# Editing a minibinder against a MerR-type helix-turn-helix protein

The target was a MerR-type helix-turn-helix domain protein from Mycobacteriales. Its site included an acidic helical face (Asp84, Asp87, Asp88 and Glu90), Asp58, and a stretch from Glu38 to Gln49 that contains Arg47.

Target sequence: MVEHRGEAGAPASGHGVYGISVAAELSGIPVQSLRLYERYGLLTPARSQGGTRRYSADDLARLRRISGLVEAGVNLAGIARILDLEDDNETLAAANTDLRSTNRTLREAAKAAKPAESRDGQGTRR

The binder, an 81-residue minibinder, initially met this site with helices 4 and 5 and the loop between them.

Starting sequence: SIEAAFRRLAAGRATPEELDEIVDFLADPGNRAALARAEQRLRDIPRLRRFLKNIRRQLERGGMSPAELRATLRRFQEEMR

Modelled complex:
Amino acid sequence: MVEHRGEAGAPASGHGVYGISVAAELSGIPVQSLRLYERYGLLTPARSQGGTRRYSADDLARLRRISGLVEAGVNLAGIARILDLEDDNETLAAANTDLRSTNRTLREAAKAAKPAESRDGQGTRR
Amino acid sequence: SIEAAFRRLAAGRATPEELDEIVDFLADPGNRAALARAEQRLRDIPRLRRFLKNIRRQLERGGMSPAELRATLRRFQEEMR
């Protein structure tokens, strides 16, 4: 049970705030499984200066995804590959969006660079 | 190069100076795009690539202090031995 639910999400979502026992409670995943998932590289909780694991809200979301794949019967090596591919897909989708936006901006800039040819001045903005 | 330092980290062979270099690189928000590009070039070492992607997410969404980054890098190197 989380005592300060009213501040849920108040820390940045990537900031590590939960110790391993709390993360296990919130995720429903045993502590030894959390250690195993880290060893397989499925997530990387931050470490405090003293070396203590700190899990973020984003880590908890990743743990829920891992649990779903475990329940679907995927072994940990397969889960690692699936998460890798999903992360790559997100990166490529974001890059695609950025390239489309850049192309639109470049086309708009090219149109603006030729206003004298296609517009008799004073037509729109001044 | 920073990519060389990352590769030595994954080999369990980053020196303390290389860990400091990696911390300085990661702690600088101006390097986020360069980090993402380095991740794409590290497809041959999936474990390192996953680690760096997780770190970048944390940095983008909440940050880690340089001390936390160093501790996290050190534990990763120990696991890769």

All structures and outcomes were computed predictions, not laboratory measurements. Each variant was built from the best design so far, called the reference, and compared with it. Residues below belong to the binder unless marked as the target's.

## Arg49→Gly

The Arg49→Gly variant was predicted to be a weaker binder than the reference. Arg49, on helix 4, had formed salt bridges with target Asp84 and Asp88, and the variant had no reliable placement. Glycine cannot reach those carboxylates and tends to loosen helices, so both effects may have contributed.

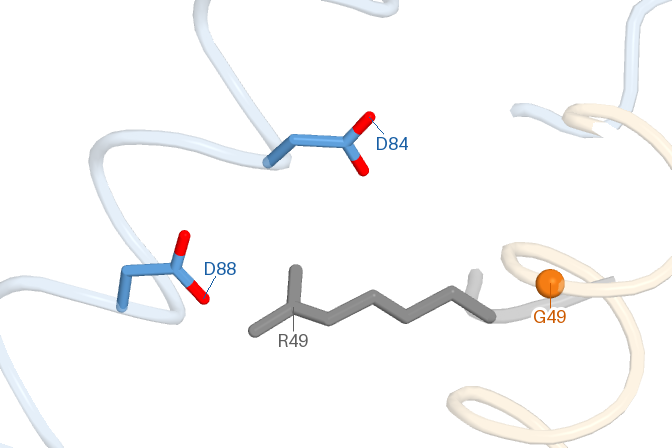
Arg49→Gly near target Asp84 and Asp88, with the old side chain gray, the new one orange and target residues blue. Here and below, any dashes link polar atoms that lie close in one sampled model; only those that persist from model to model count as bonds in the text.

## Ala36→Ile

When Ala36→Ile was modeled, the complex was stabilized. Ala36, on helix 3, had made no lasting contact, whereas isoleucine packed against target Thr91, and Arg56 gained a hydrogen bond to that threonine. The larger nonpolar side chain probably extended the interface. This variant became the reference.

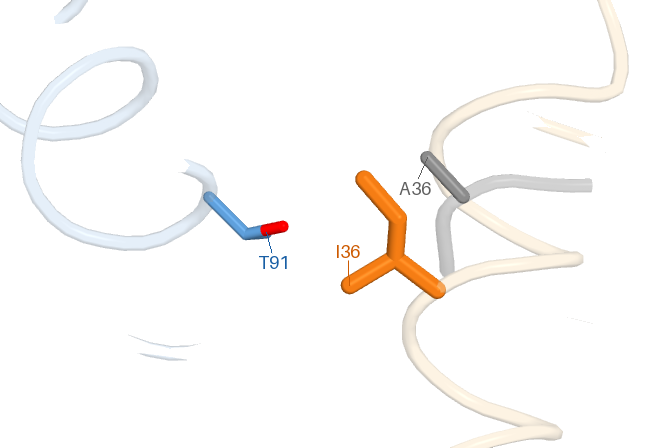
Ala36→Ile beside target Thr91.

## Arg61→Trp and Gly63→Thr

Arg61→Trp and Gly63→Thr together greatly loosened the predicted grip. Arg61, on helix 4, had formed a salt bridge with target Asp58, while Gly63, in the following loop, had grazed target Gly14 and His15. No convincing complex emerged. Lost charge pairing or a crowded loop could have been responsible.

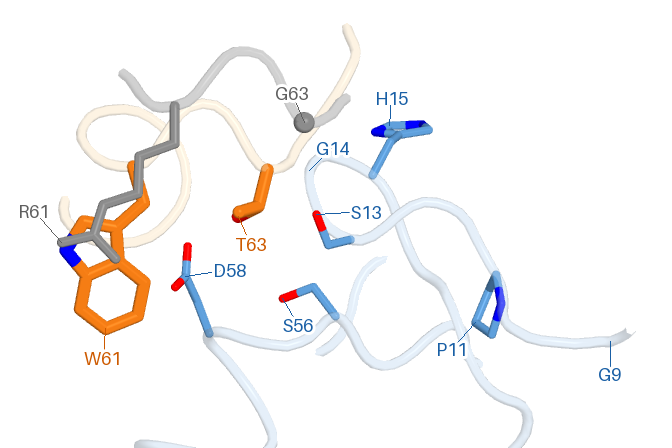
Arg61→Trp and Gly63→Thr near target Gly14, His15 and Asp58.

## Ala71→Gln

With Ala71→Gln, the computed verdict was essentially no change in binding. Ala71, on helix 5, had rested against target Arg47. Glutamine kept that contact and also reached target Gly51, apparently to little benefit. Alanine was retained.

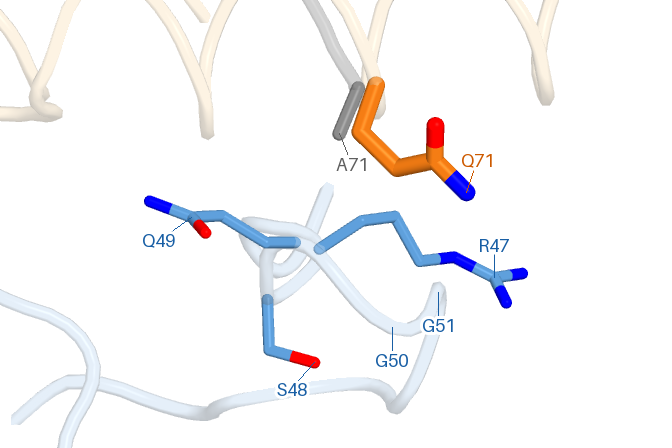
Ala71→Gln beside target Arg47 through Gly51.

## Arg61→Asp

The Arg61→Asp variant was expected to bind far less tightly than the reference. Arginine had packed and paired with target Asp58, and the variant could not be placed with confidence. Aspartate probably replaced an attraction with repulsion between two carboxylates.

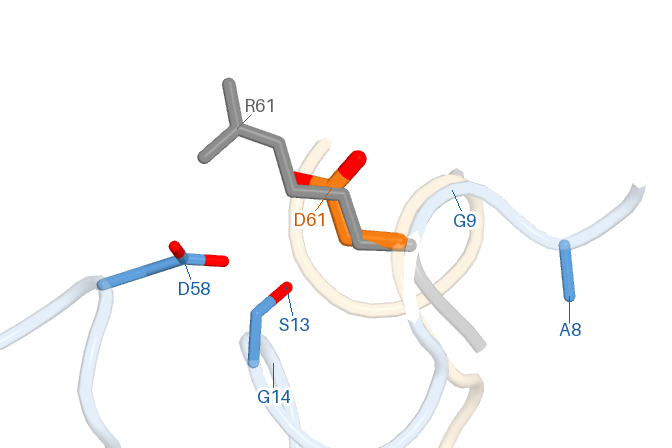
Arg61→Asp laid onto the earlier design's pose, near target Gly14 and Asp58.

## Glu60→Arg and Gly62→Phe

Relative to the reference, Glu60→Arg with Gly62→Phe sharply lowered predicted affinity. Neither Glu60 on helix 4 nor Gly62 in the loop had touched the target steadily, and the variant's placement was uncertain, so contacts did not explain the result. The turn may have needed glycine's backbone freedom.

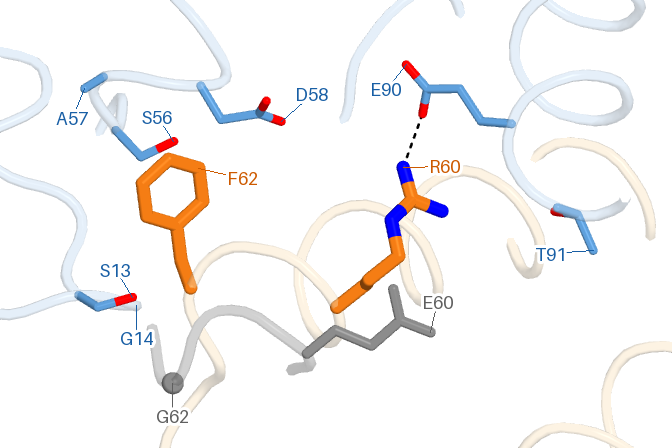
Glu60→Arg and Gly62→Phe with target Ser13, Gly14, Asp58 and Glu90.

## Arg57→Tyr

The Arg57→Tyr variant was a weaker binder in the prediction. Arg57, on helix 4, had formed salt bridges with target Asp87 and Glu90, despite lying near target Arg62. Tyrosine instead leaned on target Asp58. Ile36 and Arg56 also lost hold of target Thr91, and binder Arg47 lost its hydrogen bond to the backbone of target Arg39. The salt bridges seemed to outweigh the nearby like charge.

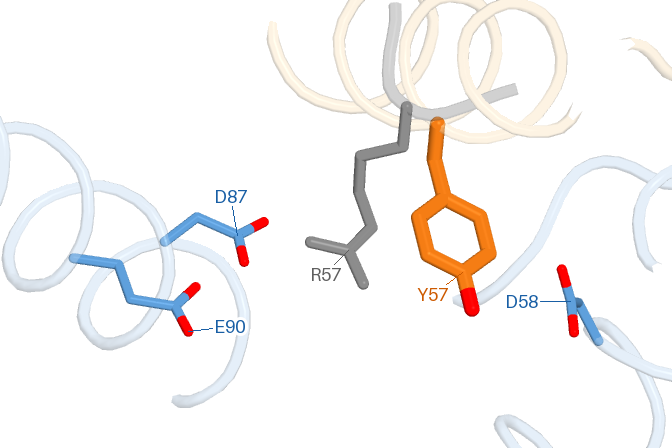
Arg57→Tyr among target Asp58, Asp87 and Glu90.

## Pro16→Asp and Gln58→Ile

Modeling Pro16→Asp with Gln58→Ile gave a more stable complex. Position 16, on helix 2, had no steady target contact before or after. On helix 4, Gln58's hydrogen bond to the backbone of target Thr44 gave way to faint isoleucine contacts with target Gly14 and Thr44. Glu68 gained packing against target Arg47 while Ala71 lost it. These exchanges did not clearly explain the gain, and both edits entered the reference.

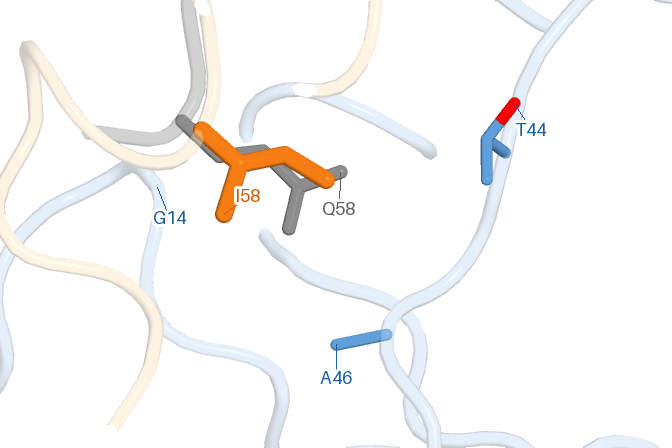
Gln58→Ile near target Gly14, Thr44 and Ala46.

## Ile58→Phe and Gly62→Phe

The binder was altered by Ile58→Phe and Gly62→Phe, and its modeled grip became far looser. Ile58 had only brushed the target, Gly62 had made no steady contact, and the variant found no dependable position. The rings may have crowded the helix end and loop, though neither was tested alone.

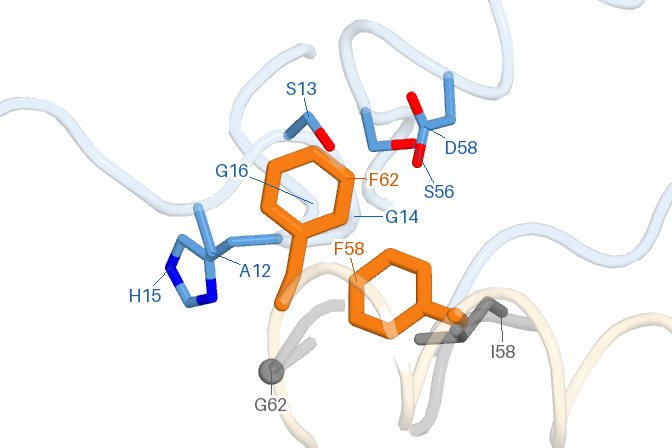
Ile58→Phe and Gly62→Phe laid onto the earlier pose, near target Gly14, His15 and Asp58.

## Lys53→Tyr and Ala67→Glu

For Lys53→Tyr with Ala67→Glu, the prediction was severely impaired binding. Lys53, on helix 4, had formed salt bridges with target Asp84 and Asp88 and a hydrogen bond to the former's backbone. Ala67, on helix 5, had sat against target Gln49. The variant's complex was uncertain. Lost positive charge or added bulk at position 67 could each have mattered.

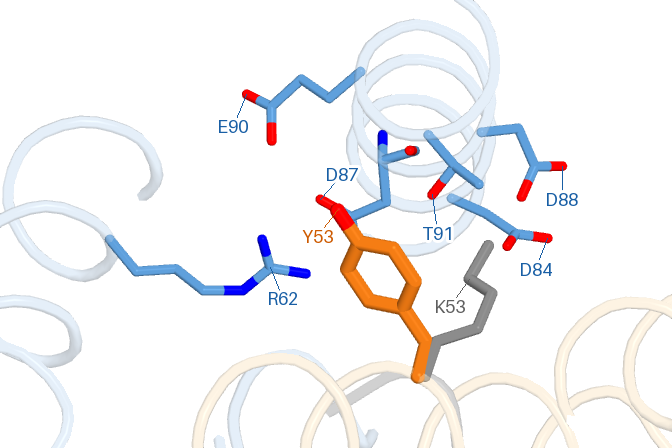
Lys53→Tyr laid onto the earlier pose, near target Asp84, Asp87 and Asp88.

## Ala67→Leu

The Ala67→Leu variant was expected to bind much less tightly than the reference. Alanine had packed against target Gln49, but with leucine no trustworthy arrangement appeared. This spot probably had room only for a small side chain.

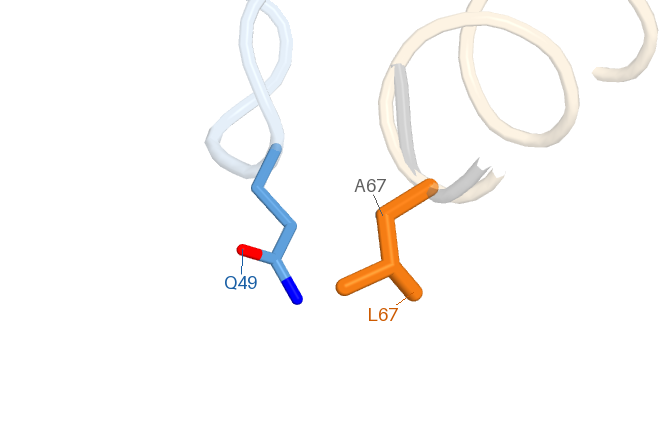
Ala67→Leu laid onto the earlier pose, beside target Gln49.

## Arg49→Glu and Lys53→Met

Against the reference, Arg49→Glu with Lys53→Met greatly lowered computed affinity. Both original residues had paired with target Asp84 and Asp88, and the variant had no well-defined bound position. Methionine cannot form salt bridges, and glutamate was probably repelled by the acidic face.

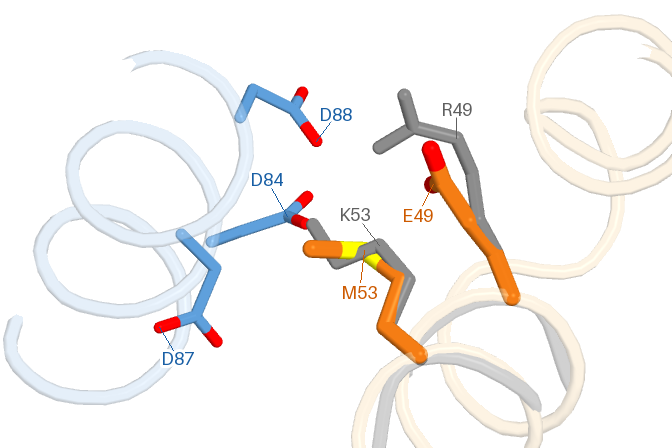
Arg49→Glu and Lys53→Met laid onto the earlier pose, near target Asp84, Asp87 and Asp88.

## Arg61→Tyr

The Arg61→Tyr variant was predicted to be a far weaker binder. Arginine had lain against target Gly14 and formed a salt bridge with target Asp58, while the variant could not be reliably positioned. Like the tryptophan and aspartate variants, this suggested that the position needed positive charge.

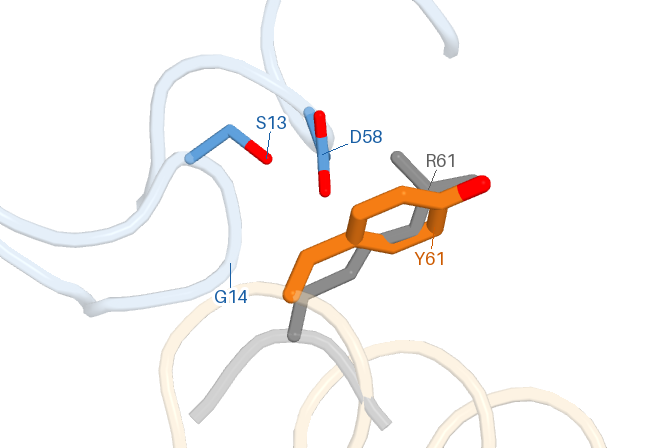
Arg61→Tyr laid onto the earlier pose, near target Ser13, Gly14 and Asp58.

## Arg47→Val and Gly63→His

When Arg47→Val and Gly63→His were modeled, the complex was destabilized. Binder Arg47, on helix 4, had hydrogen-bonded to the backbone of target Glu38 and Arg39 and packed against target Gly41. Valine, short and nonpolar, made no steady contact, and Arg50 also left target Gly41. His63 merely skimmed target His15. Arg61 gained a backbone hydrogen bond with target Gly14, apparently too little to compensate.

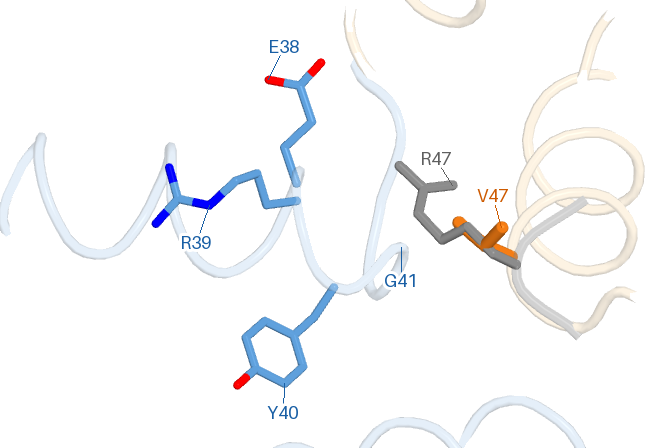
Arg47→Val beside target Glu38 through Gly41.

## Ala5→Leu and Arg75→Ala

Ala5→Leu and Arg75→Ala together greatly tightened the predicted grip. Position 5, on helix 1, had no lasting target contact in either form. Arg75, on helix 5, had lain close to target Arg47 and Arg53, and alanine kept the packing against the former without the charge. Arg50 took over Arg49's salt bridge to target Asp84, and binder Arg47 gained packing against target Arg39. Relief of repulsion was a plausible cause, although neither edit was isolated. Both were carried forward.

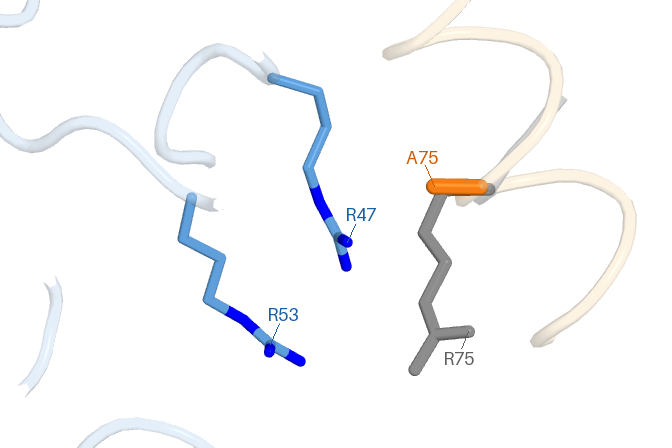
Arg75→Ala near target Arg47 and Arg53.

## Arg49→Tyr

With Arg49→Tyr, the computed verdict was improved binding. Arg49 had by then paired only with target Asp88. Tyrosine hydrogen-bonded to that residue and packed against target Asp84, while new salt bridges joined Arg43 to target Asp88 and Lys53 to target Asp87. With neighbors supplying charge, a ring bearing a hydroxyl seemed to suit this position. This variant became the reference.

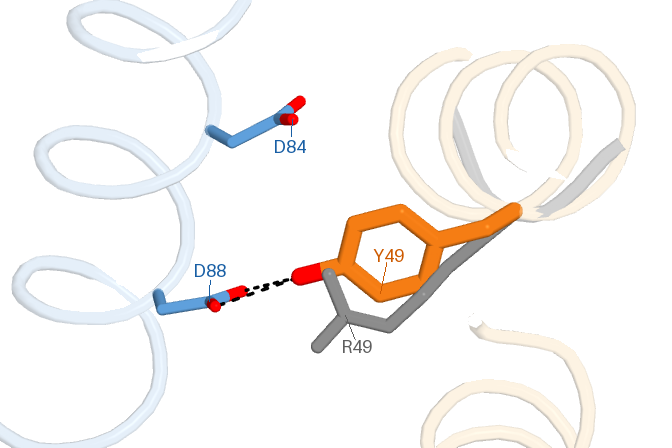
Arg49→Tyr beside target Asp84 and Asp88.

## Ile36→Ala and Asn54→Gln

The variant with Ile36→Ala and Asn54→Gln was expected to bind less tightly than the reference. Alanine lost the packing against target Thr91. On helix 4, glutamine kept Asn54's contacts with target Gly41, Leu43 and Thr44 and added a hydrogen bond to the last one's backbone. However, Tyr49 and Lys53 lost contacts with target Asp84, and binder Arg47 lost packing against target Arg39. Undoing the earlier isoleucine gain probably hurt, but glutamine may also have contributed.

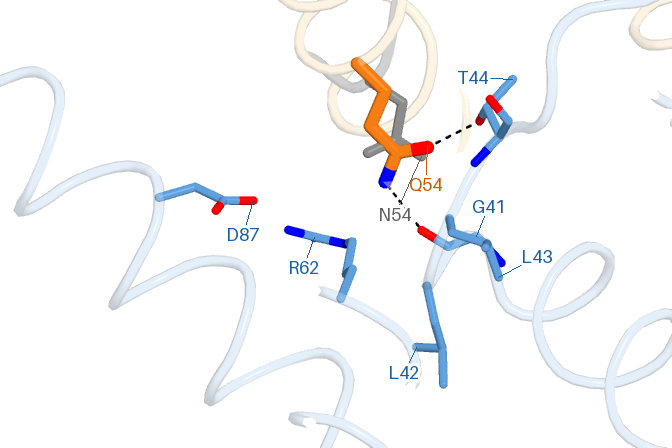
Asn54→Gln near target Gly41, Leu43 and Thr44.

## The final design

The best design carried Ala5→Leu, Pro16→Asp, Ala36→Ile, Arg49→Tyr, Gln58→Ile and Arg75→Ala. It was predicted to bind far better than the start, with a confidently modeled interface.

Final sequence: SIEALFRRLAAGRATDEELDEIVDFLADPGNRAALIRAEQRLRDIPRLYRFLKNIRRILERGGMSPAELRATLRAFQEEMR

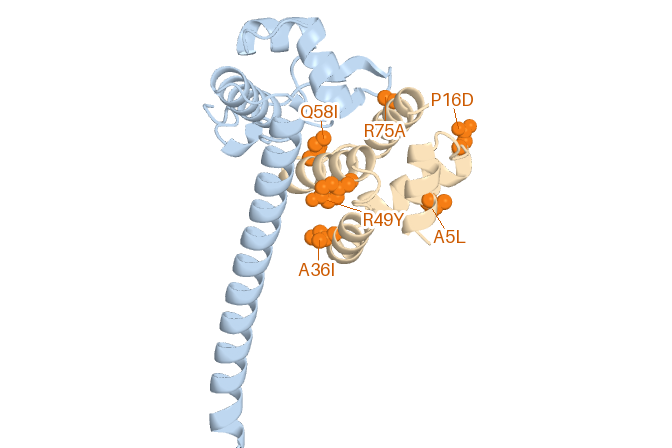
The final complex, with the target pale blue, the binder pale orange and side chains that differ from the start as orange spheres.

## What the predictions favored

Helix 4 carried most of the interface. The predictions favored long, positive side chains at positions 53, 57 and 61, facing the target's carboxylates, and hydrogen-bond donors such as binder Arg47 and Asn54 along its exposed backbone. Tyrosine suited position 49 amid basic neighbors, and isoleucine at 36 added packing against target Thr91.

On helix 5, the favored design had small, neutral residues at 67 and 75. The predictions argued against acidic or uncharged replacements for Arg61 and against glycine at 49. Less certainly, since the evidence came from paired edits, they also argued against replacing the loop glycines at 62 and 63, and against positive charge beside target Arg47 and Arg53.